# Mutations in a minibinder against a *Bradyrhizobium* GrlR family regulatory protein

Target sequence: MKNGLYSIHIHMLDGVKGRDSGVLILRDGVLLGGGPYFWSRGSYKCGNGTWKGELATNQHTRFADSFVRPLFGGEEATCGFSGTYRDDEAEVFGTVLVAGHRSLSFRATLKWLAEI

Starting binder sequence: SLRAELRGELLENIRETADYLRREIRENSEDEEEERAAKTFSVIFFYRFGGRLHRVDVTYHFRSDGSVTADVEDEDGETVTLDLNN

Predicted complex (target, then binder):
Amino acid sequence: MKNGLYSIHIHMLDGVKGRDSGVLILRDGVLLGGGPYFWSRGSYKCGNGTWKGELATNQHTRFADSFVRPLFGGEEATCGFSGTYRDDEAEVFGTVLVAGHRSLSFRATLKWLAEI
Amino acid sequence: SLRAELRGELLENIRETADYLRREIRENSEDEEEERAAKTFSVIFFYRFGGRLHRVDVTYHFRSDGSVTADVEDEDGETVTLDLNN
Repeated sequence: MKNGLYSIHIHMLDGVKGRDSGVLILRDGVLLGGGPYFWSRGSYKCGNGTWKGELATNQHTRFADSFVRPLFGGEEATCGFSGTYRDDEAEVFGTVLVAGHRSLSFRATLKWLAEI
Repeated sequence: SLRAELRGELLENIRETADYLRREIRENSEDEEEERAAKTFSVIFFYRFGGRLHRVDVTYHFRSDGSVTADVEDEDGETVTLDLNN
């Protein structure tokens, strides 16, 4: 999976309609990024068209109540993800551990945008 | 052990994600042949036990005969296979 700036589009799988988007920097196993409300930092490993990783995420901006699903009171959350990549694209499935015991499942797609 | 920890909230989360993945397969398949084709998904779960954060790697197998299993592997490489058929 090549180093670069990526877009990410996130879809929650729990039946509650919610979409989010943002950007990520992927470089040599380090993940940094975020969107309008959340930042993320973490790590990943990749090989043979598959990749997986872990990240911490938290809120950097308070919600406007109209269209962003809140993460429990602004506490830092731990996310695990795994998926596939090919060429300039990637797909992941992951979970976010909330309140220490409840997992929320998501699917996301990434597209390479630029060299870094 | 992984078998002792594979219960309660963790087990429920693993089973629930299988239901969500089943829905994803149905919604993203163009026809019945594609929907029935074997598919594999890898998903990482975190959980707390004994005050510590633990990780499991779960590999879901959706087989063409409709059966579903999940291979759950912990950080030490111990594995357990779950039968997730309804």

All structures and binding outcomes described here were predicted by computer, and none was measured.

## N13A and F46K

In the starting binder, the first parent, N13 on helix 1 hydrogen-bonded to target S103, and F46 on strand 1 lay against target E54, T78, C79, G80 and L97. The N13A/F46K mutant was predicted to underperform the parent by a wide margin. No reliable complex could be modelled. Losing a hydrogen bond and replacing a well-packed ring with a charge could both have contributed.

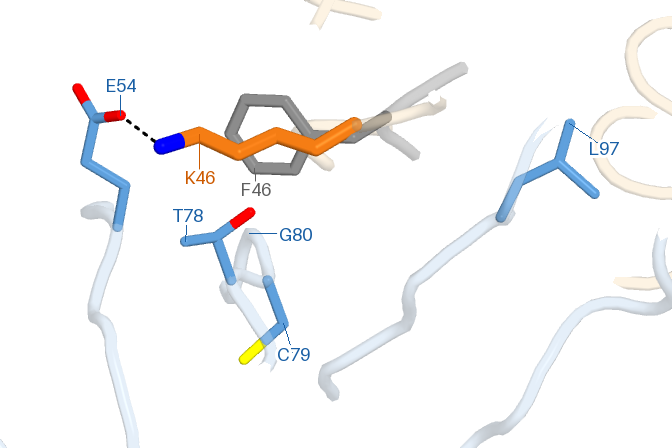
F46K with target E54, T78, C79, G80 and L97, showing the old side chain in gray, the new one in orange and target residues in blue. Throughout, dashed lines are the polar contacts of just the one model drawn; the text goes by what most predictions agree on, which may be fewer bonds.

## Y20D

Binder Y20, on helix 1, rested against the target loop residues L13 and D14. Predicted affinity for Y20D was greatly improved, and this mutant became the parent. The aspartate still touched target L13 and added a hydrogen bond to S105. Binder N13 and F45 gained contacts with target S103, while V43 lost a backbone hydrogen bond to target S82. The smaller, polar side chain may have let the helix settle against the target strand.

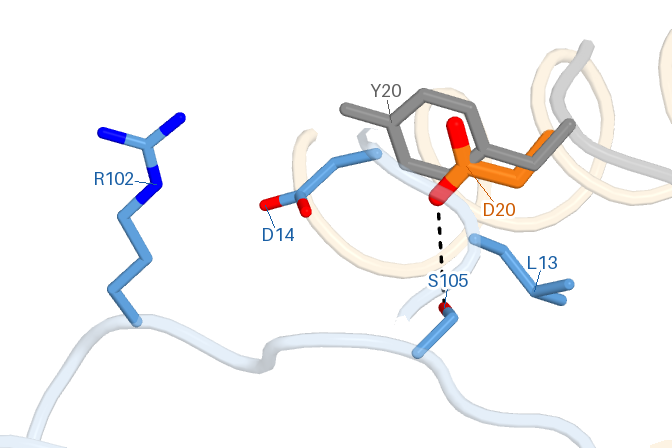
Y20D with target L13, D14, R102 and S105.

## L21E

Binder L21, on helix 1, packed against target F93. Following L21E, the binder was expected to bind far less tightly. The glutamate formed a salt bridge with target R107, but binder E24 lost its own bridge to that residue, and binder R23 lost a hydrogen bond to target L13. The new ion pair was apparently a poor exchange for hydrophobic contact with the aromatic ring.

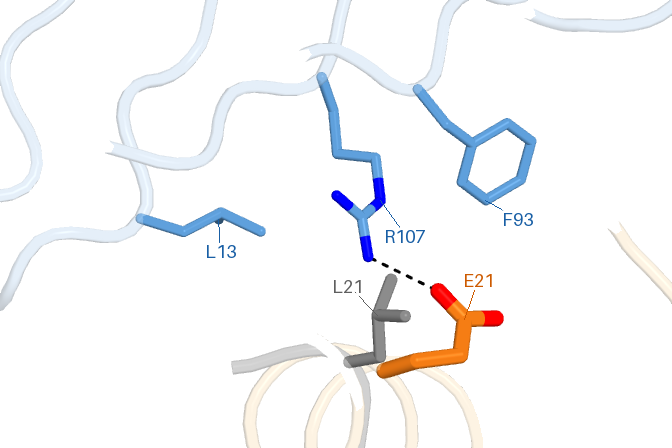
L21E with target L13, F93 and R107.

## R23M

On helix 1, binder R23 hydrogen-bonded to the backbone of target L13. R23M fell far short of the parent in the predictions, and its placement on the target was uncertain. Methionine is also long but cannot donate a side-chain hydrogen bond, which suggested that this link helped to anchor the helix.

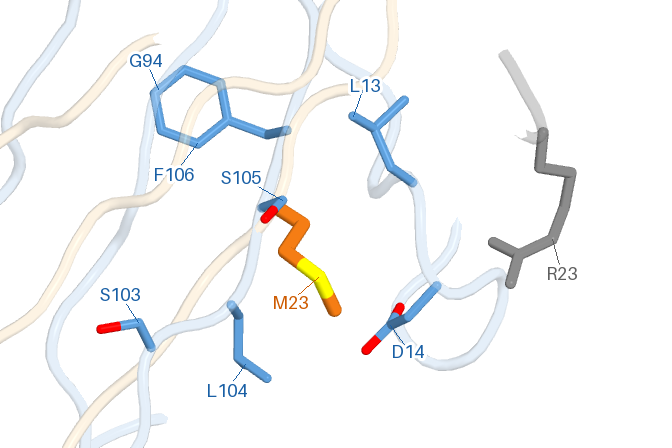
R23M laid onto the parent's pose, with target L13, D14, G94 and S103 to F106.

## F45L

Binder F45, on strand 1, sat against target T95 and S103. Modelled affinity for F45L was compromised. Leucine only grazed those two residues, although binder V43 gained contact with target F93. The smaller side chain probably could not fill the space occupied by the ring.

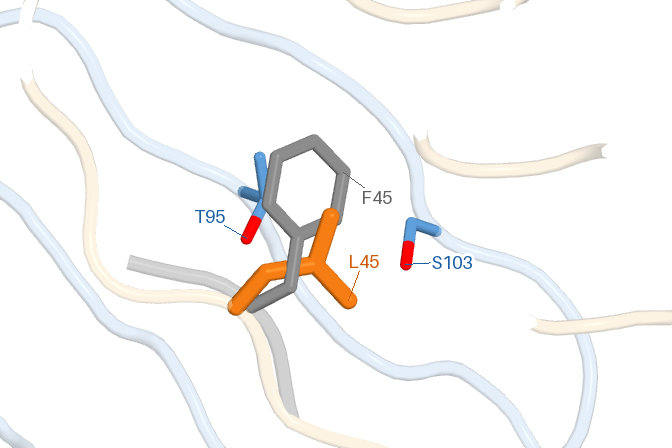
F45L with target T95 and S103.

## V43A

Binder V43, on strand 1, made only glancing contact with target S82, F93, G94 and T95. With V43A, the binder was predicted to bind about as tightly as the parent, which was retained. Binder A43 and T17 now touched target F93, while F41 lost contact with it. The valine's methyl groups seemed to contribute little.

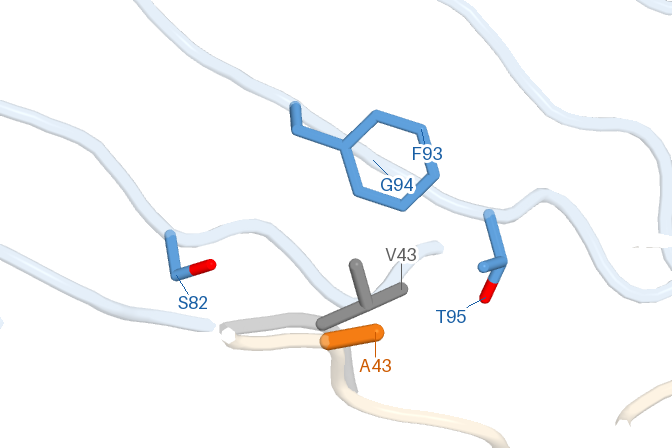
V43A with target S82, F93, G94 and T95.

## L21K and R55A

Binder L21 contacted target F93, and R55 on strand 2 formed a salt bridge with target E54 while lying near the like-charged K52. Against the parent, L21K/R55A was computed to perform far worse. It yielded no dependable bound structure. Either a charge at the hydrophobic contact or the missing salt bridge could have been responsible.

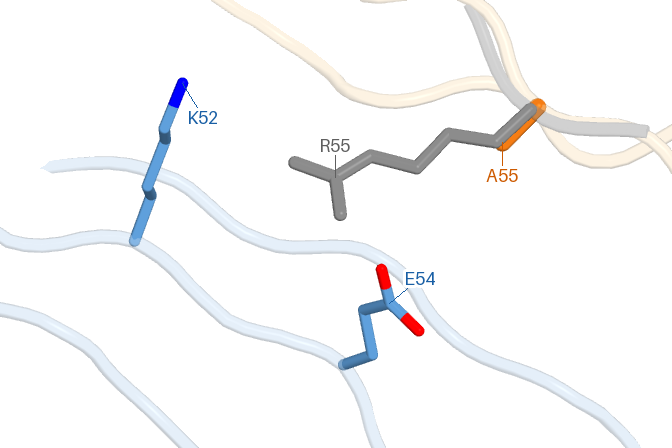
R55A laid onto the parent's pose, with target K52 and E54.

## T17L

Binder T17, on helix 1, hydrogen-bonded to target S105. Predicted affinity for T17L was reduced. Leucine merely brushed target L13, T95 and S105, and binder N13 lost its hydrogen bond to the backbone of target S103. A small hydroxyl-bearing residue appeared to suit this serine-lined surface better than a larger nonpolar one.

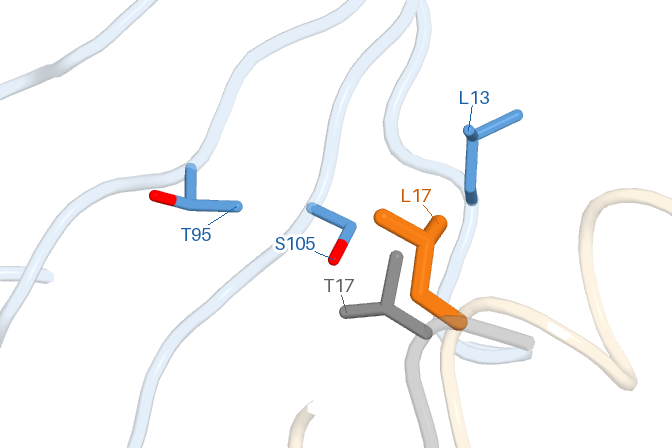
T17L with target L13, T95 and S105.

## L53Y

On strand 2, binder L53 leaned on target T78. After L53Y, the binder was expected to hold the target less tightly. Tyrosine contacted target L97 instead, perhaps because its longer, rigid side chain did not fit where leucine had sat.

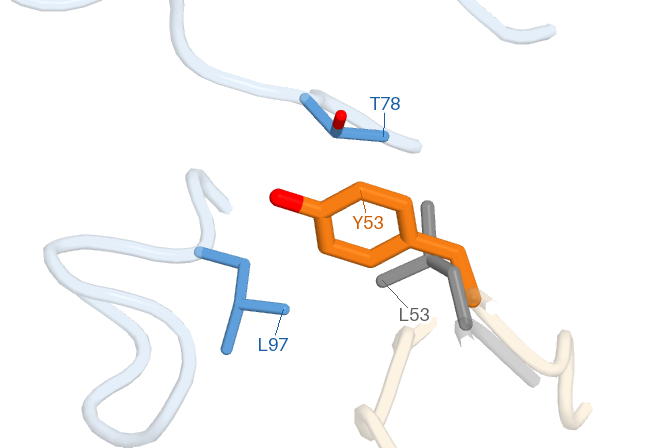
L53Y with target T78 and L97.

## F46I

In the parent, F46 covered target E54, T78, C79 and L97. F46I was predicted to underperform the parent. Isoleucine kept target E54 and T78 and reached G80, but gave up C79 and L97. Binder L53 also lost target T78, while I44 gained target F81. A flat ring probably covered this stretch of sheet better than a branched side chain.

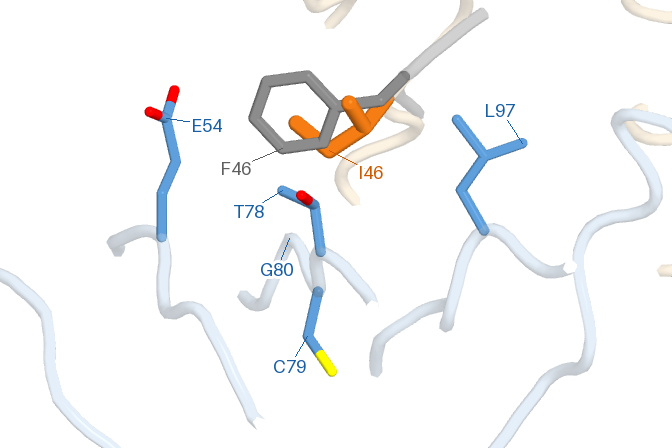
F46I with target E54, T78, C79, G80 and L97.

## V43I

The parent's V43 lay in loose contact with target S82, F93, G94 and T95. Computed affinity for V43I was essentially unaltered, and valine was kept. Isoleucine packed against target F93 and G94 without evident benefit. Together with V43A, this suggested that the position tolerated nonpolar side chains of different sizes.

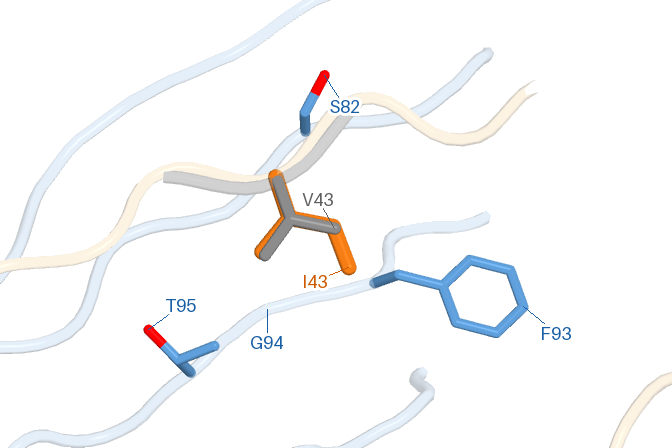
V43I with target S82, F93, G94 and T95.

## E16R

Binder E16, on helix 1, scarcely reached target R102. Following E16R, the binder was predicted to bind more tightly, and the mutation joined Y20D in the parent. The new arginine lay against target R102 despite their shared positive charge. Arginines can stack on one another, which may have offset the repulsion, but the contacts did not clearly explain the gain.

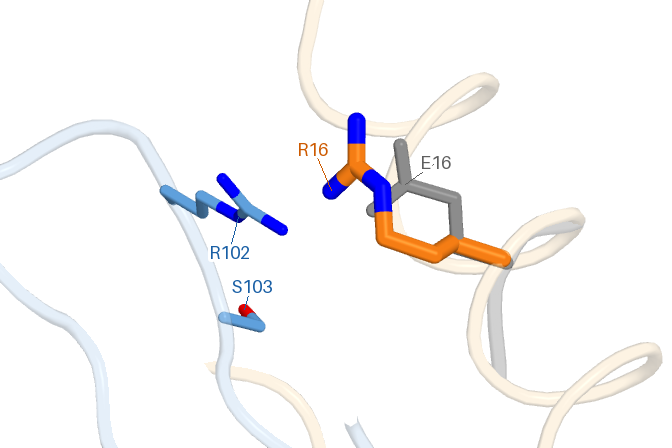
E16R with target R102 and S103.

## E24K

Binder E24, on helix 1, touched target L13 and formed a salt bridge with target R107. E24K ranked below the parent in the predictions. Lysine lay alongside R107 and no longer packed against L13. Turning an attractive charge pair into a repulsive one was the likely cost.

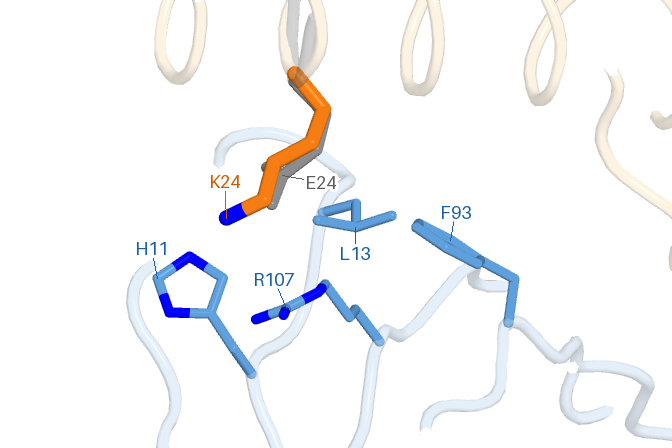
E24K with target H11, L13, F93 and R107.

## F45L and D57N

Binder F45 contacted target T95 and S103, and D57 on strand 2 formed a salt bridge with target K52. Predicted affinity for F45L/D57N was severely compromised. L45 made only marginal contact and N57 had no stable partner. Binder N13 also lost a hydrogen bond to target S103, and I44 lost contact with target K52. F45L alone had cost less, albeit in an earlier parent, so the missing salt bridge probably added to the damage.

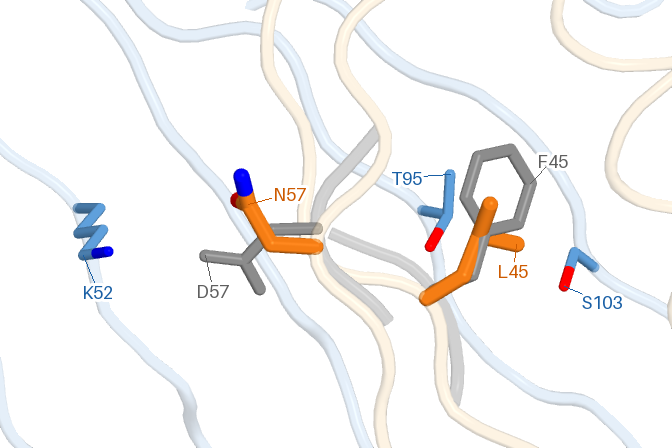
F45L and D57N with target K52, T95 and S103.

## R23P

The parent's R23 linked helix 1 to the backbone of target L13 through a hydrogen bond. With R23P, the binder was expected to bind much less tightly. Proline made no lasting contact with the target, and the salt bridge from binder E24 to target R107 disappeared. Besides removing the hydrogen bond, as methionine had, proline may have distorted the helix.

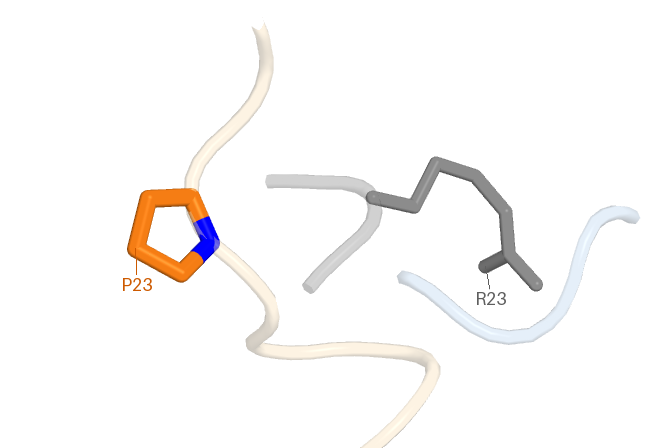
R23P with the parent laid onto the mutant's pose, where no target residue was close enough to draw.

## E9N and E24Y

On helix 1, binder E9 rested on target H101, while E24 touched target L13 and paired with R107. E9N/E24Y was predicted to outperform the parent, and both mutations were carried forward. N9 only skimmed H101, whereas Y24 packed against target F93 and R107 and hydrogen-bonded to the latter. Tyrosine may have helped by adding aromatic packing while keeping a polar link, but neither mutation was tested alone.

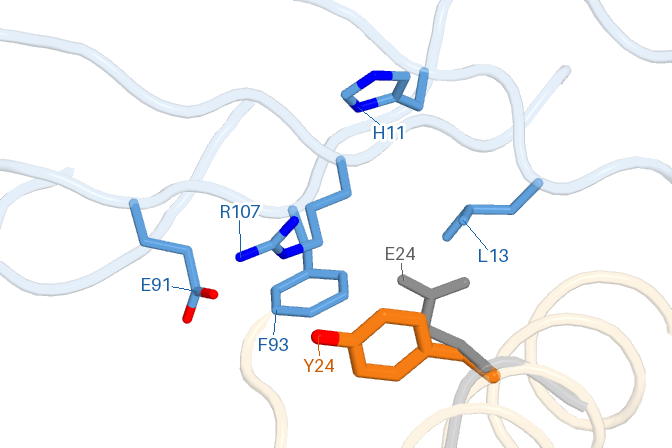
E24Y with target H11, L13, E91, F93 and R107.

## I44Q and F46L

On strand 1, binder I44 touched target K52 and G80 and made a backbone hydrogen bond to T95, while binder F46 covered target E54, T78, C79 and G80. Modelled affinity for I44Q/F46L was diminished. Q44 kept the backbone bond and G80 but traded target K52 for E54 and F81. L46 lost target E54, and binder N9 gained contact with target H101. Poorer hydrophobic coverage of the sheet, from either mutation, was a plausible cause.

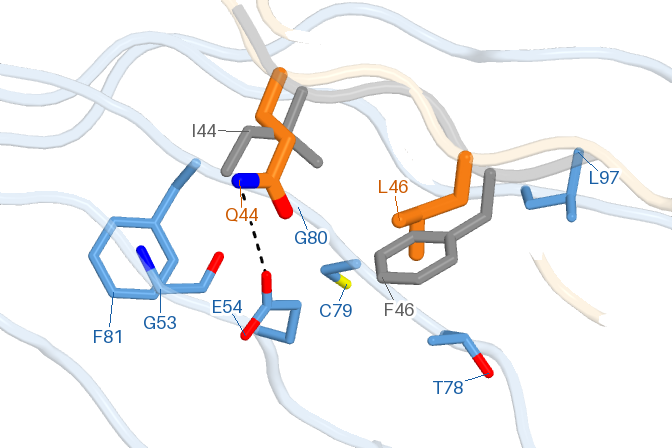
I44Q and F46L with target G53, E54, T78 to F81 and L97.

## T17R and Y24R

Binder T17 hydrogen-bonded to target S105, and Y24 engaged target F93 and R107. Following T17R/Y24R, the binder was predicted to bind far more weakly. Its position on the target could not be assigned with confidence. Crowding at position 17 and repulsion between position 24 and target R107 would both fit the earlier single mutants, but could not be separated here.

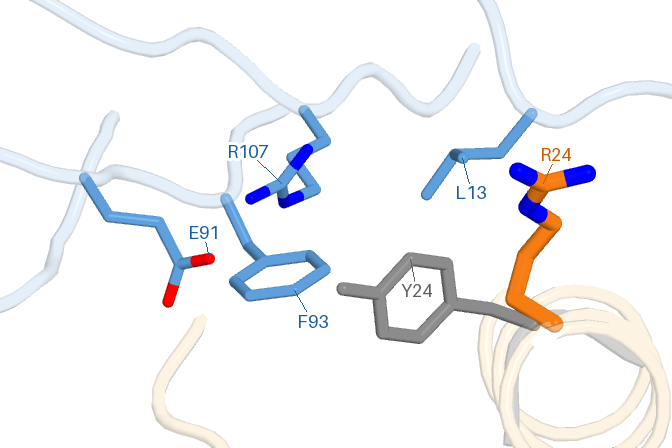
Y24R laid onto the parent's pose, with target L13, E91, F93 and R107.

## The best design and what the predictions favored

The best design carried E9N, E16R, Y20D and E24Y, and was predicted to bind far better than the starting binder.

Final binder sequence: SLRAELRGNLLENIRRTADDLRRYIRENSEDEEEERAAKTFSVIFFYRFGGRLHRVDVTYHFRSDGSVTADVEDEDGETVTLDLNN

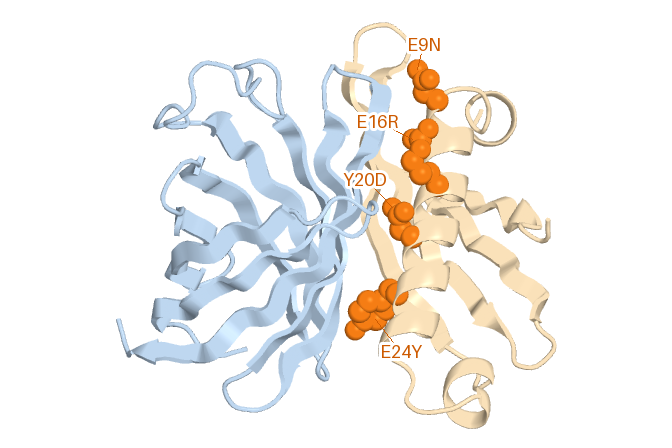
The final complex, with the target in pale blue, the binder in pale orange and the side chains changed from the start as orange spheres.

Along binder helix 1, the predictions favored small hydrogen-bonding residues (N13, T17 and D20) facing target S103 and S105, hydrophobic L21 on target F93, and R23 bonded to the backbone of target L13. They also preferred arginine to glutamate at position 16 and, at position 24, a residue able to accept a hydrogen bond from target R107.

On the binder's strands, they favored aromatic rings at F45 and F46, lying over target T95 and S103 and the patch around T78 to G80. The best design also retained I44 with its backbone bond to target T95, L53 on target T78, and salt bridges from R55 and D57 to target E54 and K52. Position 43 accepted alanine, valine or isoleucine.

The predictions argued against a charge at binder position 21, a positive charge at 24, bulky replacements at 17 or 53, tyrosine at 20, loss of the arginine at 23, and exchanging either ring at 45 or 46 for an aliphatic side chain.